User: The target is glutaredoxin from Hippea: MKSIKELPETKGKYVLMFVSNHCPYCRQMEKLMKQIEKDYLDKGIEFYVLNISSNPEIATKYNIMSTPLTYFMNGKEVVGKEMGAVSKRAVELELEELLKAGEFIKKIKKLFGFGKG
The starting minibinder is: SAMKIMVREFKKMIEEMKEEGKVPDNPEESAEKMKEAAKLFGGKKLAKKMKKKLEKRLKERGVTTPEGAKKVVVEMFEDLLELMKEAEAEAN

This is the structural model for those sequences.
Amino acid sequence: MKSIKELPETKGKYVLMFVSNHCPYCRQMEKLMKQIEKDYLDKGIEFYVLNISSNPEIATKYNIMSTPLTYFMNGKEVVGKEMGAVSKRAVELELEELLKAGEFIKKIKKLFGFGKG
Amino acid sequence: SAMKIMVREFKKMIEEMKEEGKVPDNPEESAEKMKEAAKLFGGKKLAKKMKKKLEKRLKERGVTTPEGAKKVVVEMFEDLLELMKEAEAEAN
């Protein structure tokens, strides 16, 4: 997982987990995410962690009230969100939804010529 | 959920297409793409529902001008969006 201080500007698929310094469940979720990241290396998903104790303006801007908080993102679009400590299965289900949404959006753009990029 | 995001993004794509004046003017070609899109979103079941709507759209409107063709294509996009919204609501 990459530690970041600012939100990613990527157009791709990523996981963004917000953590804080006094957060017992955050270590549990970080360990889980490191395991899961290995299973998804070839799926084009980047894994990020941002500590809001070190970046309090981010917490305010995005109304982050508790940690851990995990977002499943495609570019700027929120595909899924998990609050608190969750199971490996719950994370894997969100990742499969992220892959499904990303594939649909990509295929639709190609099919109709949207976003001429 | 993935379906909710897919519906939202498709709606945005339709709106951008209309704003940019890039509406296709070939209803038959667009209909084939709409069937594929329905299948990608909700499988053969949604594709069959979309096929019925497309057949009605192609029958009820003789297309003699580019403007009329574009209007029919917009209506097809709106039909598909509505079917996608219905499928998303049933899944949740």
How does it sit?

Reply: Binder helices 1, 2 and 4 gather around a hydrophobic helical stretch of the target that includes F104, I105, I108, L111, F112 and F114. Helix 1 also passes target E77, on a strand, where binder R8 and K12 form salt bridges and binder E9 lies close by. Nothing here has been made or tested, so all structures and binding effects are predictions.

User: The starting design is the incumbent until a mutant beats it. K12→G removes a helix 1 salt bridge to target E77. Is it predicted to sacrifice binding strength?

Reply: No, predicted strength is preserved. G12 makes no lasting contact, while binder I5 settles against target E77. The bridge appears dispensable, but a tie leaves the incumbent in place.

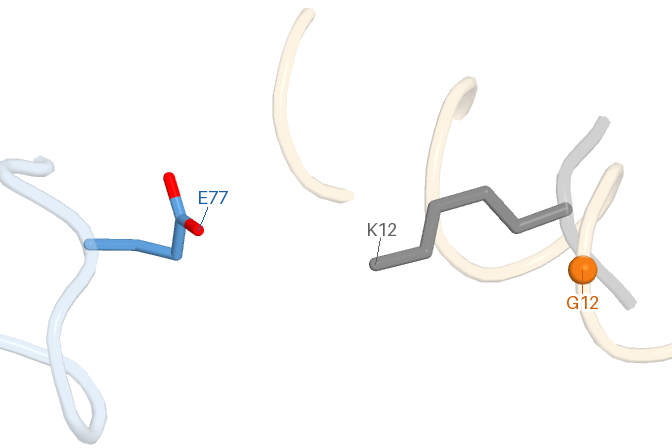
K12→G beside target E77, with the old side chain gray, the new residue orange and the target blue. In every panel, a dashed line is a polar contact in that particular model; only those that persist from model to model count as bonds in the text.

User: M6→V/K33→Y changes a helix 1 contact with target K100, A101 and F104, and a helix 2 contact with target L111 and F112. I need a binder at least as good as the incumbent. Does this clear that bar?

Reply: No, it is predicted to fall far short, and it has no reliable pose. Valine may lack methionine's reach, or tyrosine may fit poorly, but the two effects cannot be separated.

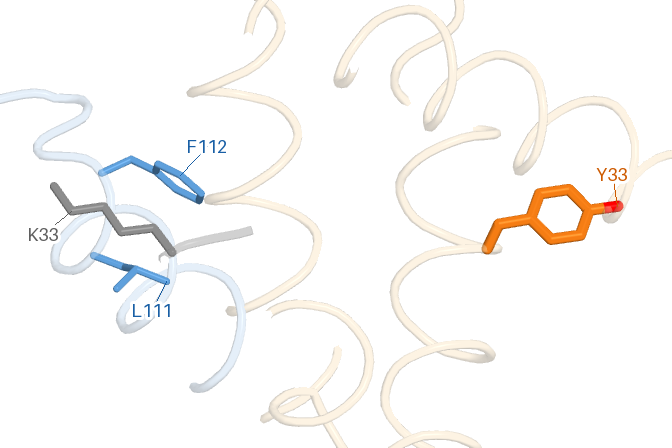
K33→Y near target L111 and F112, with the mutant overlaid on the earlier pose.

User: Binder E9 touches target I105 near E77, and A37 on helix 2 touches target F112. Is modelled binding impaired by E9→R/A37→M?

Reply: Yes, it is predicted to be impaired, and the placement is uncertain. Arginine should complement the nearby acid, so crowding by methionine is one possibility, though neither replacement is tried alone.

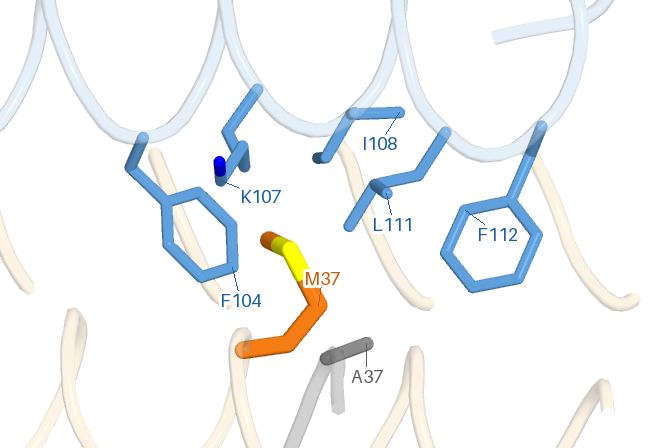
A37→M among target F104, K107, I108, L111 and F112.

User: F41 on binder helix 2 rests against target F104. If the F41→D mutant were made, would it lose grip?

Reply: Yes, its grip is expected to loosen greatly, with no dependable pose. Aspartate probably costs an aromatic contact while putting a charge where it cannot easily stay hydrated.

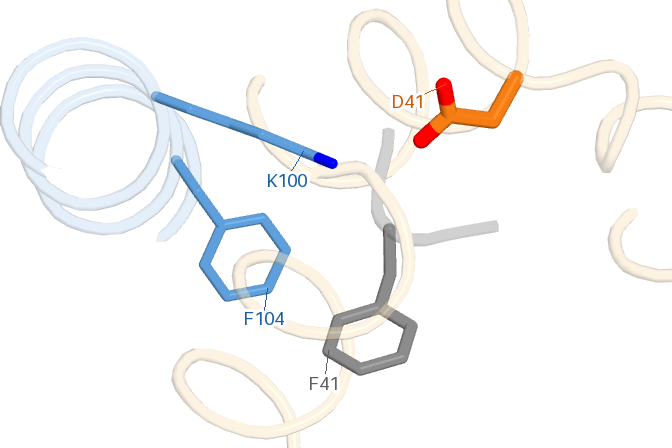
F41→D near target K100 and F104, superimposed on the earlier pose.

User: Binder E36 on helix 2 meets target L111, and binder F77 on helix 4 meets target F112 and F114. Is E36→R/F77→I predicted to be the better binder?

Reply: No, it is predicted to be much worse and cannot be placed with confidence. Losing a ring that meets two target phenylalanines is a plausible cause, although the arginine may contribute.

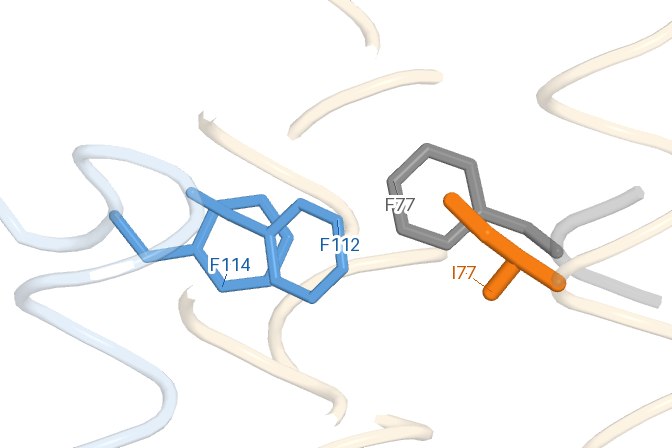
F77→I beside target F112 and F114, overlaid on the earlier pose.

User: Binder A2 on helix 1 hydrogen-bonds through its backbone to target E97, and E9 lies by target E77 and I105. True or false: A2→S/E9→Q is predicted to bind less tightly than the incumbent.

Reply: False; computed binding is roughly equal. S2 hydrogen-bonds to target E97, and Q9 keeps target I105 without the charge repulsion. Binder P24 gains target F114, but the K12 salt bridge and A37's contact with target F112 disappear, so gains and losses may cancel.

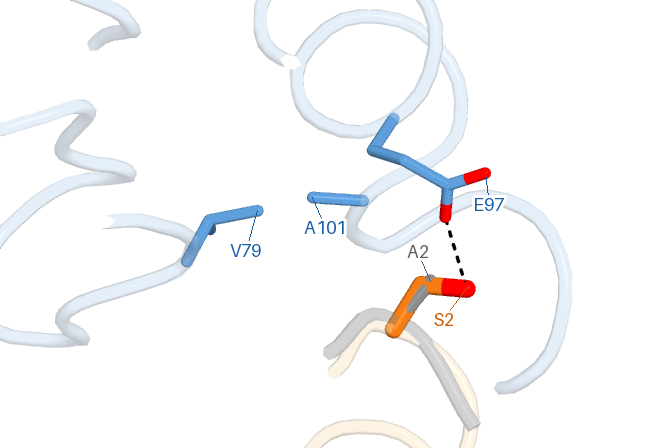
A2→S with target V79, E97 and A101.

User: Does A37→V, enlarging the alanine against target F112, sacrifice predicted binding strength?

Reply: No, modelled strength is preserved. V37 reaches target F104, I108 and F112. Nearby, binder M13 shifts from target K109 to F112, binder M34 loses target F112, and binder F77 loses target F114. Valine seems to redistribute the packing without improving it.

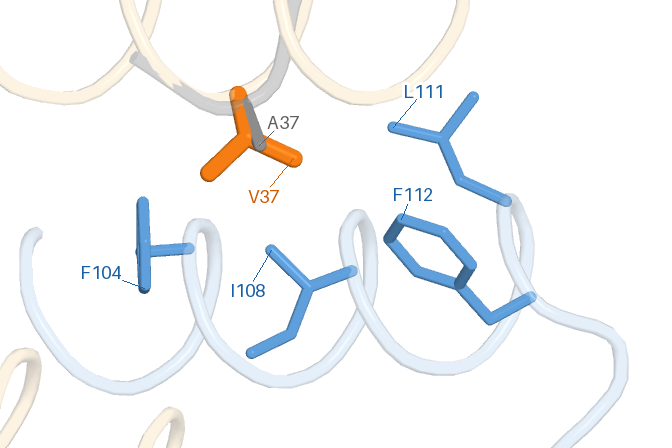
A37→V among target F104, I108, L111 and F112.

User: A2→F puts a ring on the residue whose backbone bonds to target E97. Does it at least match the incumbent?

Reply: No, it is predicted to fall short. F2 lies against target E97 without the hydrogen bond, and binder A37 loses target F112. In these surroundings, the ring apparently finds no hydrophobic contact to repay the lost bond.

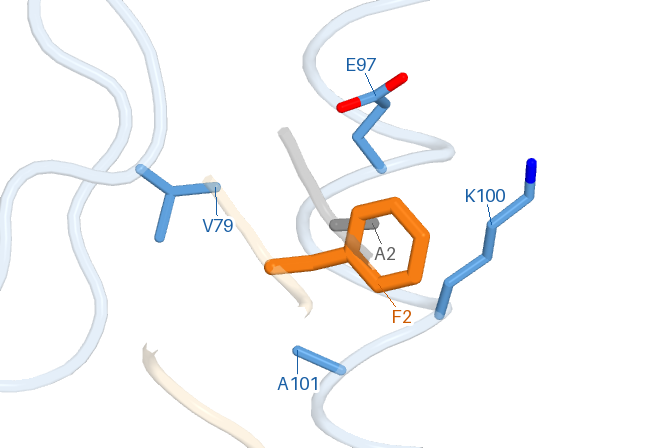
A2→F with target V79, E97, K100 and A101.

User: E36→K reverses the charge of a binder residue touching target L111. Is predicted binding impaired?

Reply: No, it is preserved in the prediction. K36 also touches target L111, suggesting that the contact relies on the side chain's hydrocarbon portion and accepts either charge.

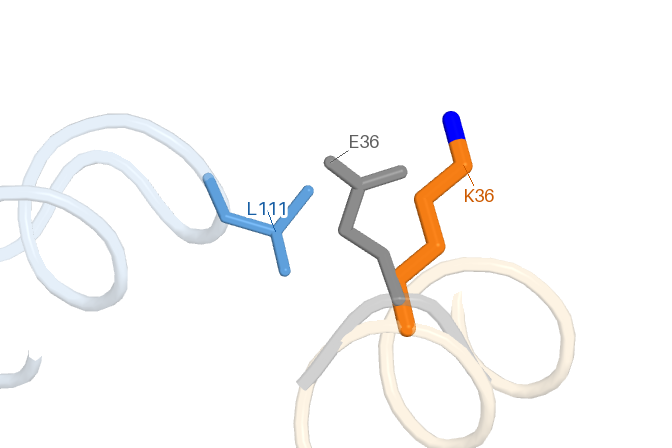
E36→K beside target L111.

User: M84 on binder helix 4 contacts target F104. Would an M84→P mutant lose grip?

Reply: Yes, its predicted grip loosens sharply, and no trustworthy pose emerges. Proline lacks both methionine's reach and the backbone hydrogen a helix needs, so it may disturb the contact and the helix together.

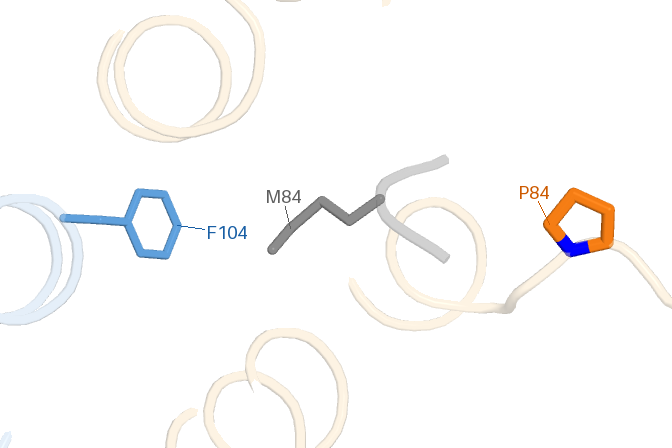
M84→P near target F104, superimposed on the earlier pose.

User: A37→W replaces the alanine touching target F112. Is this predicted to be the better binder?

Reply: No, it is predicted to be far worse, with its position unresolved. Since valine is tolerated here, the likely problem is size, with too little room for tryptophan.

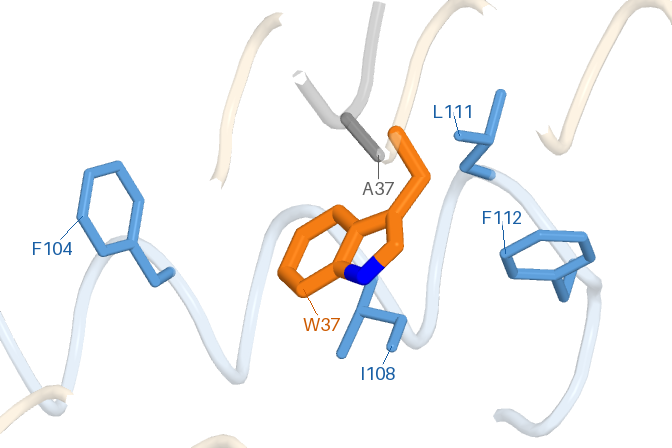
A37→W among target F104, I108, L111 and F112.

User: A2→F/M6→A alters both the residue bonded to target E97 and the methionine covering target K100, A101 and F104. True or false: its modelled binding is weaker than the incumbent's.

Reply: False; predicted binding is about equal. F2 keeps the backbone bond and takes over those methionine contacts, while A6 still touches target F104. Binder I5 gains target L98 and A101, and binder E9 hydrogen-bonds to target N74. Because A2→F alone fares worse, shrinking residue 6, one helical turn away, probably makes room for the ring.

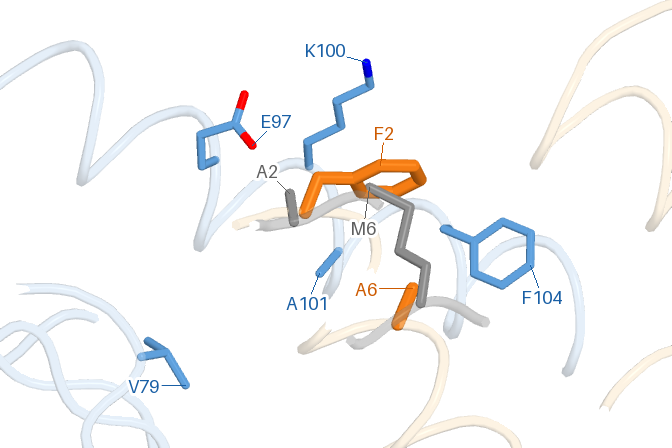
A2→F/M6→A with target V79, E97, K100, A101 and F104.

User: Binder E9 sits by target E77 and I105, and K33 lies across target L111 and F112. Does E9→M/K33→V sacrifice predicted strength?

Reply: Yes, a great deal of predicted strength is lost, and the pose is unreliable. Both mutants that replace K33 fare very poorly, hinting that its long, flexible chain matters, but each carries another replacement.

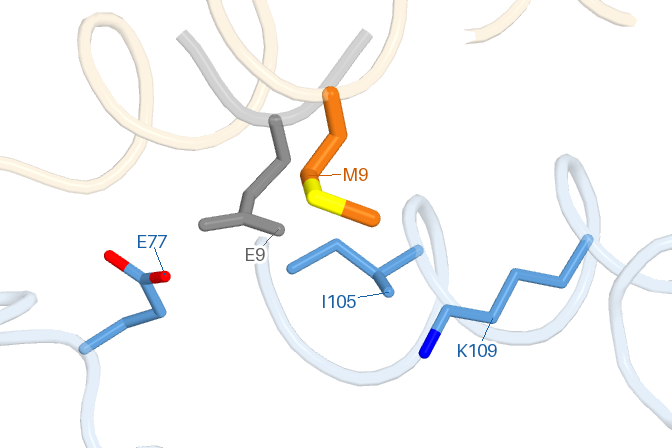
E9→M near target E77, I105 and K109.

User: E9→V/K12→G changes the acid by target E77 and I105 and removes the lysine bridging to E77. Does it clear the bar set by the incumbent?

Reply: Yes, it is predicted to surpass it, and it becomes the incumbent. V9 nestles against target E77 and I105, while G12 has no stable partner. Binder A2, I5 and F10 gain target A101, E77 and F112, respectively. K12→G alone is neutral, which points to valine, perhaps because it combines compact packing with relief from repulsion. Removing the charge does not guarantee a gain, as the mutants carrying glutamine, arginine or methionine here show.

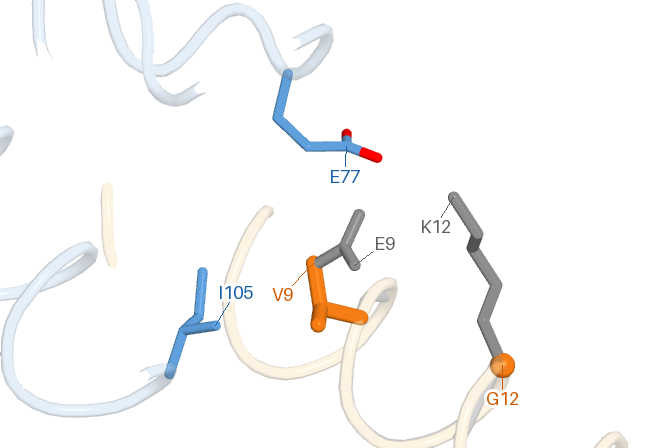
E9→V/K12→G beside target E77 and I105.

User: In this new incumbent, I5 on helix 1 touches target E77 and V78, while E19, farther along, has no persistent contact. Is modelled binding impaired by I5→A/E19→K?

Reply: Not at all; predicted binding is enhanced, and both replacements carry forward. A5 touches target V79, and K19 still has no regular partner. Binder M6 loses target K100, and binder F10 loses target F114. These contacts do not explain the gain, and neither replacement can be credited alone.

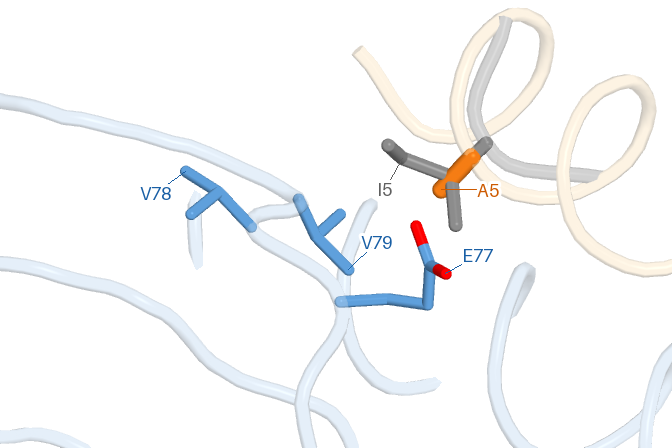
I5→A with target E77, V78 and V79.

User: R8 on binder helix 1 forms a salt bridge with target E77 and hydrogen-bonds to the backbone of target V78. If R8→I were made, would it lose grip?

Reply: No, its grip is expected to tighten, making it the incumbent. I8 only grazes target E77, V78 and V79. Binder M6 regains target K100, and V9 reaches target N74. Binder S1 gives up a backbone bond to target V79 and takes over from A2 in bonding to target E97. Releasing the arginine's ties may let helix 1 seat more favorably.

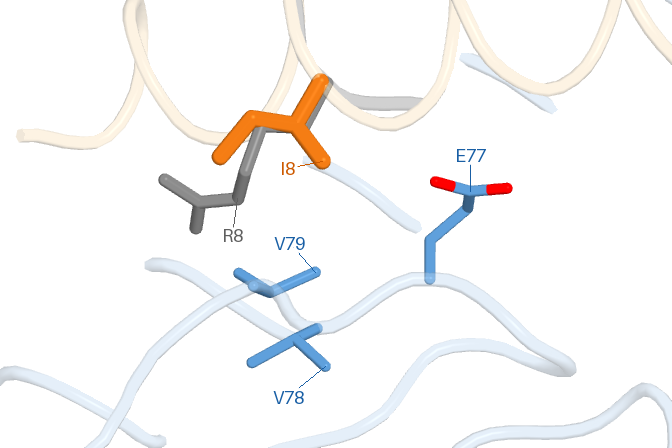
R8→I near target E77, V78 and V79, with the old binder overlaid on the new pose.

User: Binder A2 now rests on target K100. Is A2→M predicted to be the better binder?

Reply: No, it is predicted to be comparable, so the incumbent stays. M2 extends over target E96, E97 and K100, but these charged residues probably offer methionine little hydrophobic reward.

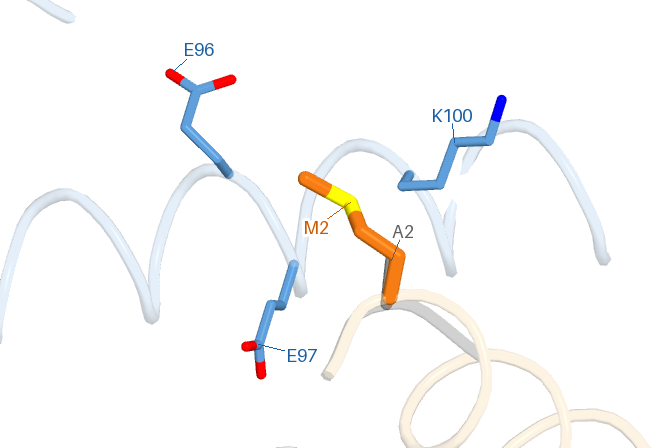
A2→M beside target E96, E97 and K100.

User: Binder V9 now contacts target N74, A101 and I105. True or false: V9→E is predicted to bind less tightly than the incumbent.

Reply: True, its computed binding is far weaker. E9 hydrogen-bonds to target N74 and touches V79 and I105 on the target, but no longer meets A101. One hydrogen bond probably cannot repay the cost of confining a charge among hydrophobic groups. This single replacement supports valine's part in the earlier gain.

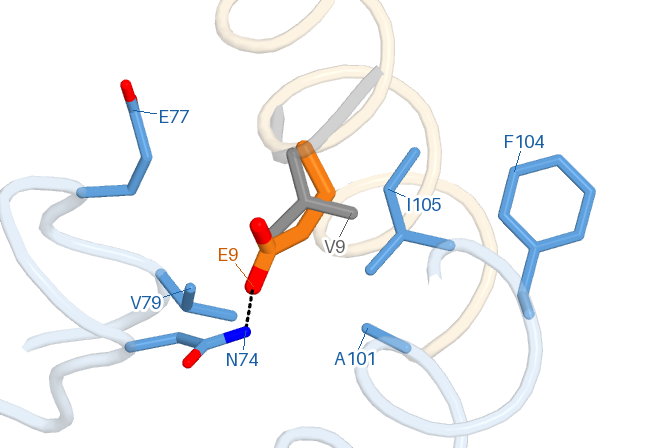
V9→E among target N74, E77, V79, A101, F104 and I105.

User: Which design is best overall?

Reply: The one carrying I5→A/R8→I/E9→V/K12→G/E19→K, which has a confidently modelled interface and is predicted to bind far better than the start.
Its sequence is: SAMKAMVIVFKGMIEEMKKEGKVPDNPEESAEKMKEAAKLFGGKKLAKKMKKKLEKRLKERGVTTPEGAKKVVVEMFEDLLELMKEAEAEAN

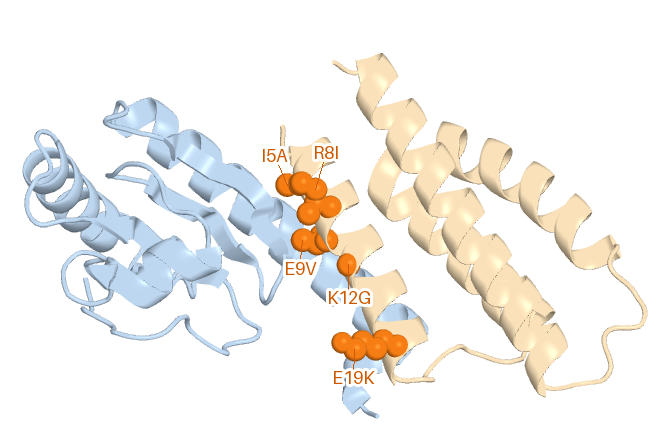
The whole final complex, with the target pale blue, the binder pale orange and side chains that differ from the start as orange spheres.

User: What does this target want from a binder?

Reply: The predictions favor hydrophobic coverage of the target from F104 to F114, supplied by binder M6, F10, M13 and M17 on helix 1, K33, M34 and F41 on helix 2, and F77 and M84 on helix 4. Single replacements support keeping the aromatic F41 and the helix-friendly M84, though only against drastic alternatives. The case for the binder's long K33 and aromatic F77 rests on paired replacements.

Beside the target's strands, the predictions favor a compact, nonpolar valine at binder position 9 and isoleucine over arginine at 8, with no need for salt bridges to target E77. Binder position 37 suits alanine or valine, 36 accepts either charge, and a ring at 2 is tolerated when 6 is small. The things to avoid in the binder are an acid at 9 or 41, a very bulky side chain at 37, and proline within the helix at 84.